Scientist: The target is L-2,4-diaminobutyric acid acetyltransferase from Streptomyces.

Target sequence: MEDGAAIWRIARDSEVLDLNSSYSYLLWCRDFAATSAVARGEDGEPIAFVTGYIRPDRPETLVVWQVAVDQAHRGKGLAATLLDALTARVAAEQGLSCVETTITPDNTASDRLFTSYAQRHDVALEQEVLFDGGCSRRGRTCRRSCTG

Starting binder: ERIIEFSEAVAKAIAESLAEDYDDFSLDEALERRPDGGWTIVLDAYLRRNGRAEQYSFEFRFRD

Here is the predicted structure of the unmutated complex.
Amino acid sequence: MEDGAAIWRIARDSEVLDLNSSYSYLLWCRDFAATSAVARGEDGEPIAFVTGYIRPDRPETLVVWQVAVDQAHRGKGLAATLLDALTARVAAEQGLSCVETTITPDNTASDRLFTSYAQRHDVALEQEVLFDGGCSRRGRTCRRSCTG
Amino acid sequence: ERIIEFSEAVAKAIAESLAEDYDDFSLDEALERRPDGGWTIVLDAYLRRNGRAEQYSFEFRFRD
Repeated sequence: MEDGAAIWRIARDSEVLDLNSSYSYLLWCRDFAATSAVARGEDGEPIAFVTGYIRPDRPETLVVWQVAVDQAHRGKGLAATLLDALTARVAAEQGLSCVETTITPDNTASDRLFTSYAQRHDVALEQEVLFDGGCSRRGRTCRRSCTG
Repeated sequence: ERIIEFSEAVAKAIAESLAEDYDDFSLDEALERRPDGGWTIVLDAYLRRNGRAEQYSFEFRFRD
């Protein structure tokens, strides 16, 4: 809840994520805490986050909305750790069959993250164009990894 | 109880994701009851790499 401003700043500084209004990050912290997680540094301030939601029509599908790591803490595996921890949490709490996300073509860090996730969990990684540039300013490609 | 089960699942995932990249690794778990109901799980990771000590805290919130 109180972390919304820090999370907004991390997303802004990423330069590749769509930066939403600061109000939207506050709502994410309030309403989607059960499918989101934060990592903090020694001073207690957020340095990385993952936000997501359960797809309403598919109760065992987690949509990962955004993942970001503060620039000073990149290269330490925090994004992968947050993703692994969040999916383990969701699997234990209510069951998890699929992880989905959408990525702009220029976001190679997120592409690598989800490719690595699929490899580490020995699941298929599927891609499809979800929205072309006509619907969204940059277009988006869906990534989907499903277990059995 | 189930909150312990969830804490263990998350802790295992964090350890598996982080531990192989560091020389030393330990993870402390804390369960905190929230005033508005539910639980917060805080996992404090203490790490050493190339002689440098690092600390990260991972936070997950659960409802009753």

Colleague: All structures and effects here come from computational prediction, not measurement.

Scientist: Before I put L18F on the order sheet, does it hurt binding?

Colleague: No, it's predicted to be essentially neutral. Leucine and phenylalanine at this helical position both rest against target T81. Binder R49 picks up contacts with target K76, to no clear benefit. The starting sequence remains the working design.

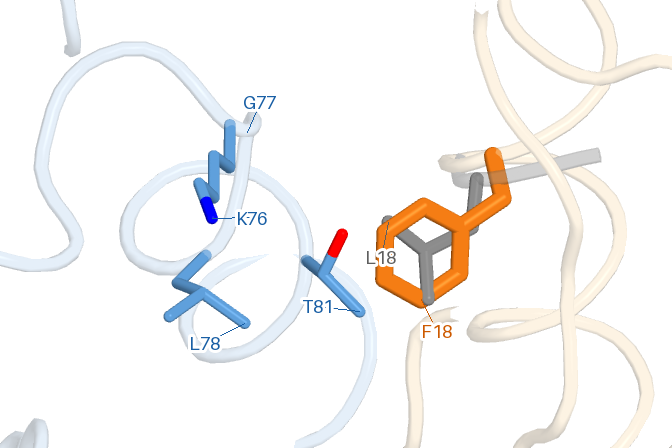
L18F near target K76, L78 and T81, with the old side chain gray, the new one orange and target residues blue. Only one of the repeated predictions is pictured each time, with dashes for its possible hydrogen bonds; the discussion ignores those that don't recur across predictions.

Scientist: Is L18I better, worse or the same?

Colleague: About the same, by prediction. Isoleucine loses steady contact with target T81, and binder A13 and S17 each lose a contact, so this patch seems to have some slack. L18 stays.

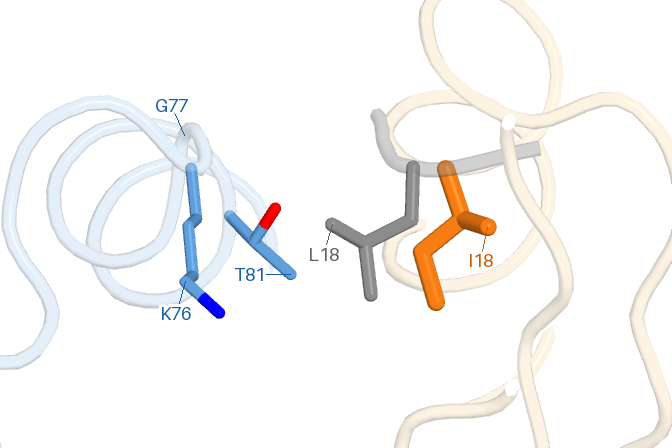
L18I near target K76, G77 and T81.

Scientist: What is the impact of S17E+L27V+R61Y?

Colleague: Predicted binding strength drops sharply, and no reliable complex emerges. Binder S17 had hydrogen bonds to target T81 and D84, R61 had a salt bridge to target E2, and L27 had no steady contact. Glutamate might repel D84, but no single substitution can be blamed. None is kept.

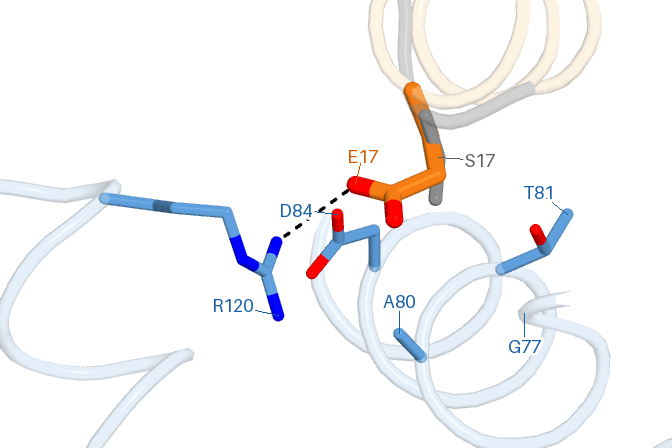
S17E near target A80, T81, D84 and R120.

Scientist: How would you rate F6L?

Colleague: Most likely neutral, going by the model. Leucine covers target A92 and E93 as phenylalanine does, suggesting that this spot on the binder's helix needs no aromatic ring. F6 stays.

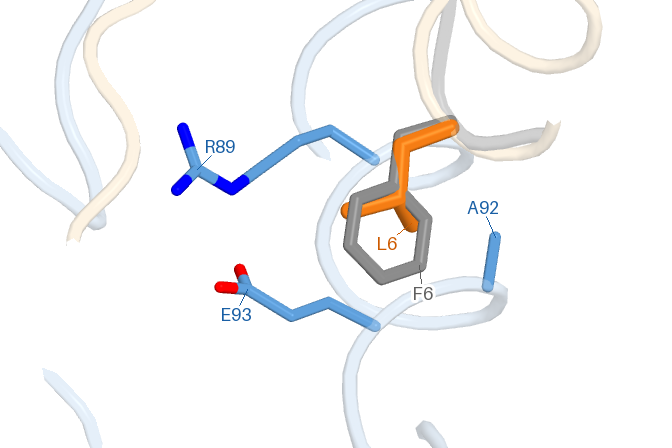
F6L near target R89, A92 and E93.

Scientist: Would ordering S57G cost me any binding?

Colleague: No, little change is expected. Position 57, in the binder's third strand, pairs with target R40 through a backbone hydrogen bond, which glycine also makes. The working design is unchanged.

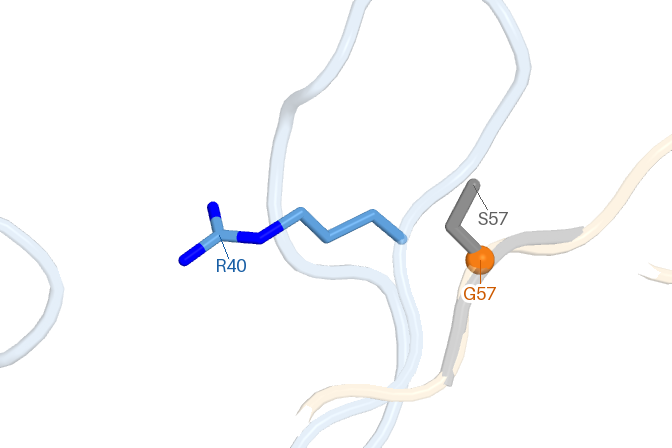
S57G beside target R40.

Scientist: How does F62I compare with the working design?

Colleague: It's predicted to be about level. At the end of that strand, isoleucine keeps the contact with target R89 and gives up E93, while a few contacts appear elsewhere. F62 stays.

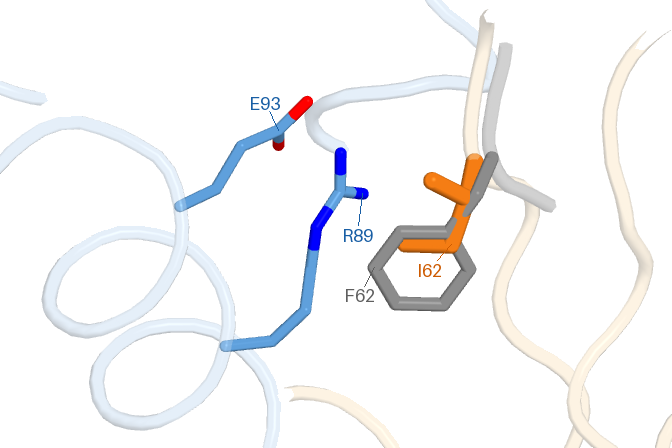
F62I near target R89 and E93.

Scientist: What does R61P do to binding strength?

Colleague: The computed strength decreases. Proline still touches target A33 and keeps the backbone hydrogen bond to R89, but the salt bridge to target E2 goes. That loss, or proline's poor fit in a strand, may outweigh removing a positive charge near target R40. R61 stays.

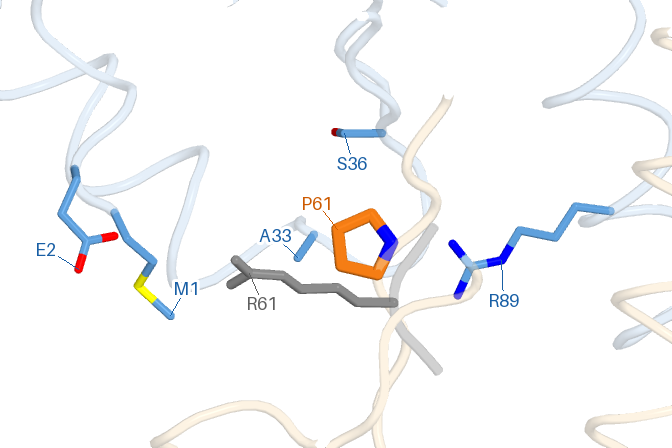
R61P near target E2, A33 and R89.

Scientist: What's your rating of D21V?

Colleague: Beneficial, according to the prediction. The aspartate, late in the binder's helix, has no steady target contact. Valine lies against target K76, and binder E54 and Y56 now pack there too. Lysine has a long hydrocarbon stem beneath its charge, which a nonpolar neighbor plausibly helps bury. This becomes the working design.

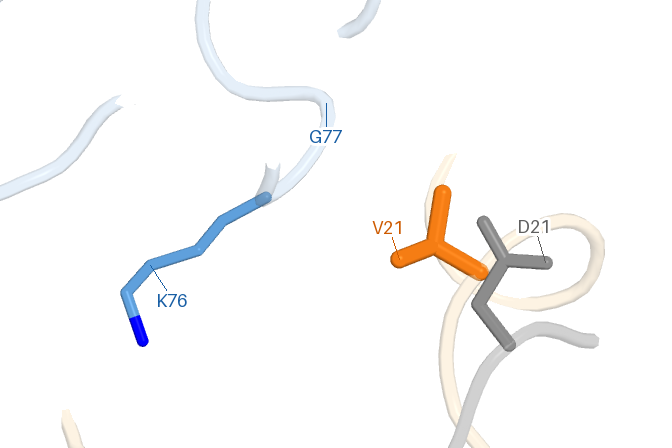
D21V near target K76 and G77.

Scientist: Before I order V10A, does it weaken binding?

Colleague: Yes, predicted binding suffers. Valine reaches from the binder's helix to target R89, whereas alanine only grazes A85 and R89, probably leaving a gap between the helices. V10 stays.

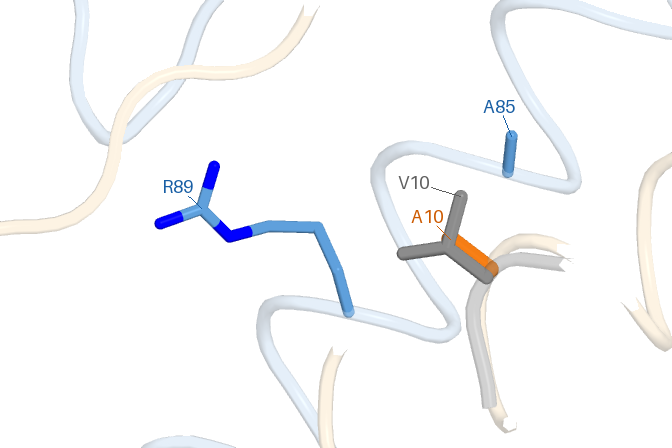
V10A near target A85 and R89.

Scientist: Is E59K+F60Y+F62L better, worse or the same?

Colleague: Far worse in the prediction, which finds no trustworthy binding arrangement. Binder E59 had a salt bridge to target R40, F60 sat on A37 and A85, and F62 on R89. Lysine could repel R40, and tyrosine's hydroxyl may not suit a nonpolar site, but these effects can't be separated. The variant is dropped.

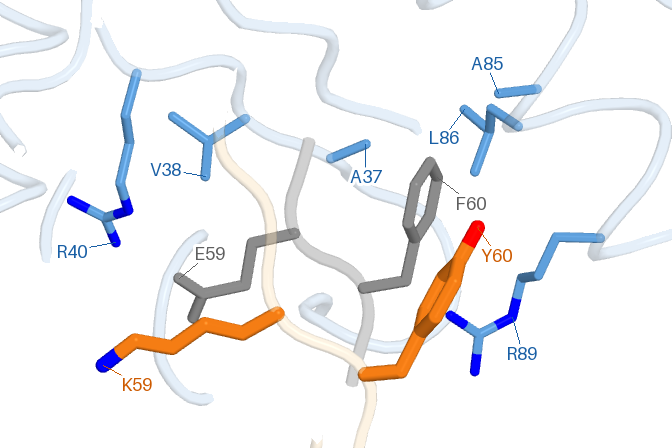
F60Y and E59K, overlaid on the earlier design's pose, near target A37, R40 and A85.

Scientist: Tell me the impact of S17M+Y22F+E54D.

Colleague: Modelled binding strength increases. Methionine gives up serine's hydrogen bonds to target T81 but spreads across A80, T81, D84 and R120. In the binder's loop, F22 settles against target K76, which tyrosine only brushed, and D54 preserves the salt bridge to that lysine. Broader packing may explain the gain, though the credit can't be divided. All three enter the working design.

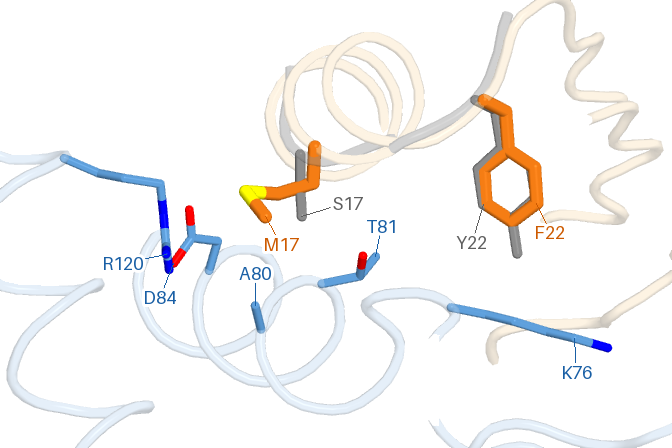
S17M and Y22F near target K76, A80, T81, D84 and R120.

Scientist: Rate R49A+Q55L+F62D for me.

Colleague: Very harmful, the model suggests. Alanine removes binder R49's hydrogen bond to the backbone of target G75, while L55 touches target E42 as glutamine did. D62 trades packing on target R89 and E93 for a salt bridge to R89, with its charge close to the acidic E93. Binder D54 also stops packing on target K76. Any of these changes might contribute, and the variant is set aside.

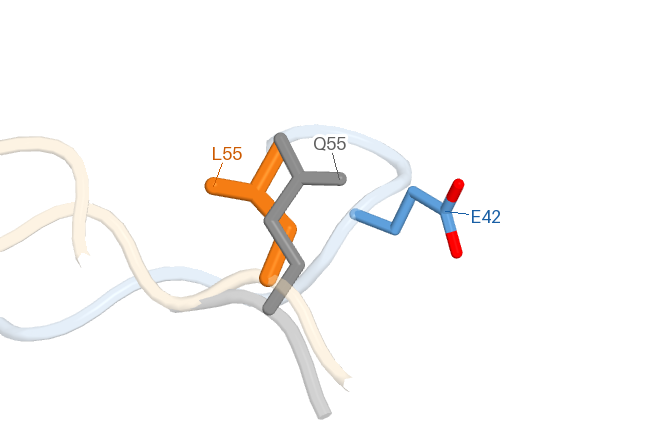
Q55L beside target E42.

Scientist: If A9M+M17E+R61L goes on the order sheet, does binding suffer?

Colleague: Yes, it's expected to. Binder M9 reaches target A92, which alanine hardly met, and L61 retains arginine's contacts with target A33 and R89. E17 covers the same residues as methionine and forms a salt bridge to target R120, but brings a negative charge next to D84. That repulsion is one possible cause among three substitutions. None carries forward.

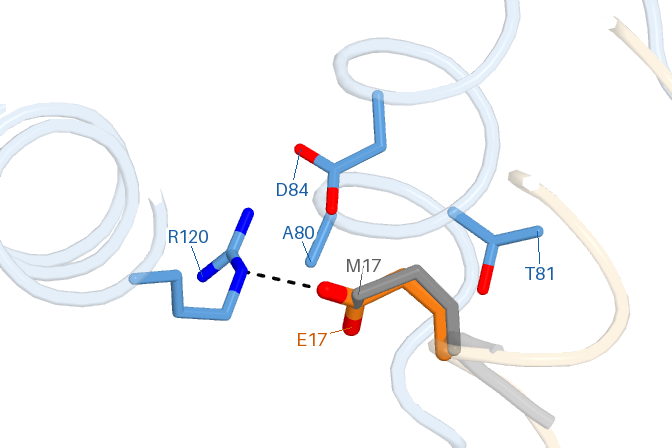
M17E near target A80, T81, D84 and R120.

Scientist: Where does F60W stand against the working design?

Colleague: Far below it, with no dependable complex predicted. Binder F60 fits against target A37 and A85, where a strand meets a helix. Tryptophan is probably too bulky there, and the earlier tyrosine was also an enlargement. F60 stays.

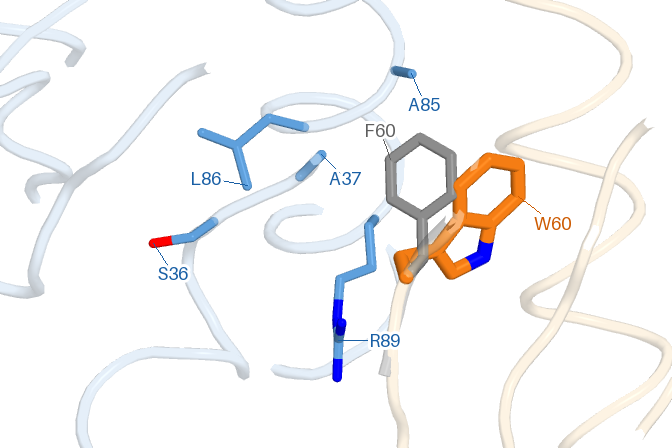
F60W near target A37, A85, L86 and R89.

Scientist: How does Q55R affect binding strength?

Colleague: Predicted strength is essentially unaffected. Arginine lies against target E42 as glutamine does, and no salt bridge forms despite the opposite charges. Q55 stays.

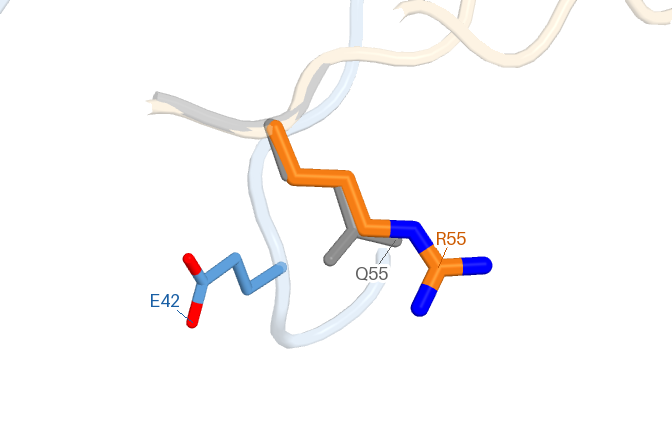
Q55R beside target E42.

Scientist: And your rating for M17E+Q55R+S57R?

Colleague: Probably harmful, as modelled. Binder R55 still touches target E42, and R57 keeps its backbone bond to target R40 while adding packing there. E17 again pairs with target R120 but sits near D84's charge, now without packing on it. Q55R alone was neutral, which points toward the other two. Every variant with E17 has fared worse, though it never appears alone. The working design stands.

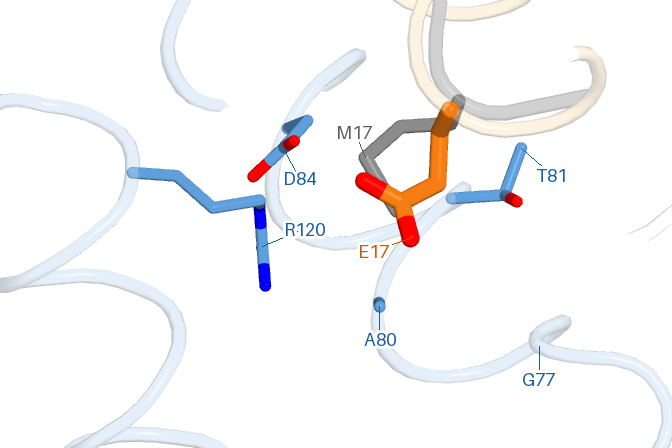
M17E near target T81, D84 and R120.

Scientist: Before I add I41L to the order, does it hurt binding?

Colleague: No, it's predicted to help. Neither residue at this position in the binder's second strand has a steady target contact, so the interface doesn't explain the gain. Better packing within the binder is only a guess. The substitution is kept.

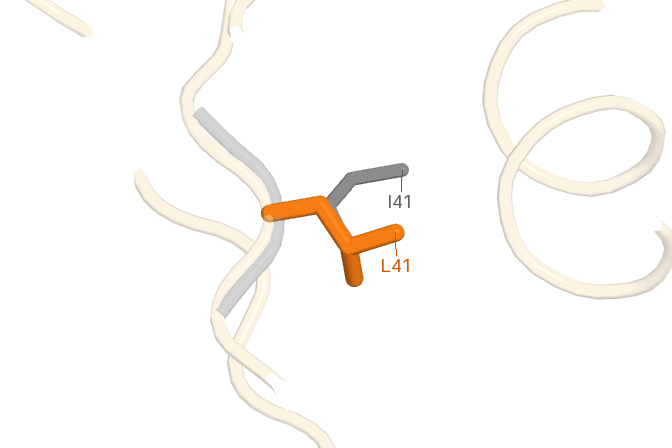
I41L, with no target residue close enough to be drawn.

Scientist: Which design is best overall?

Colleague: The one carrying S17M+D21V+Y22F+I41L+E54D. It has a confident modelled interface and is predicted to bind far better than the start.

Final binder: ERIIEFSEAVAKAIAEMLAEVFDDFSLDEALERRPDGGWTLVLDAYLRRNGRADQYSFEFRFRD

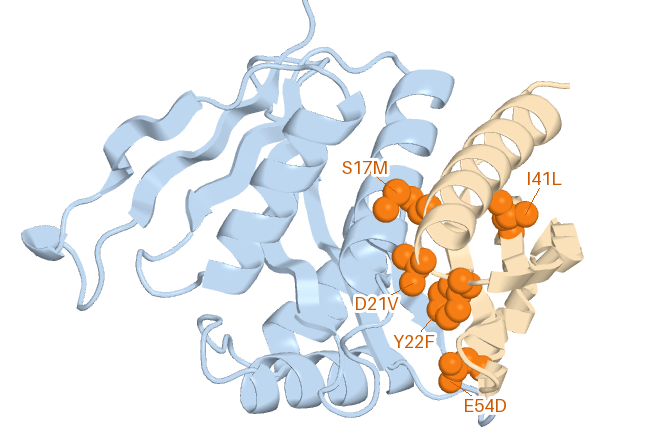
The final complex, with the target pale blue, the binder pale orange and side chains that differ from the start as orange spheres.

Scientist: What does this target want from a binder?

Colleague: The predictions favor a strand that pairs with the backbone of target V38 and R40, through binder positions 59 and 57, alongside a helix covering the target's helix from A80 to E93.

On the binder's strand, Y56 and F58 cover the nonpolar patch around target L78, and E59 complements target R40, though none was changed alone. Position 60 favors phenylalanine, 61 prefers arginine to proline, and 62 accepts phenylalanine or isoleucine.

On the helix, the favored side chains are nonpolar: phenylalanine or leucine at 6, valine over alanine at 10, and I14 and M17 against target T81. Target K76 is best served by nonpolar V21 and F22, with an acid at 54. Positions 18, 55 and 57 tolerate the single substitutions tried, and leucine is favored at 41, away from the interface.

The predictions argue against enlarging position 60, shrinking 10 or putting proline at 61. Less certainly, since the evidence comes from combined substitutions, they discourage like charges near target D84, E93 and R40.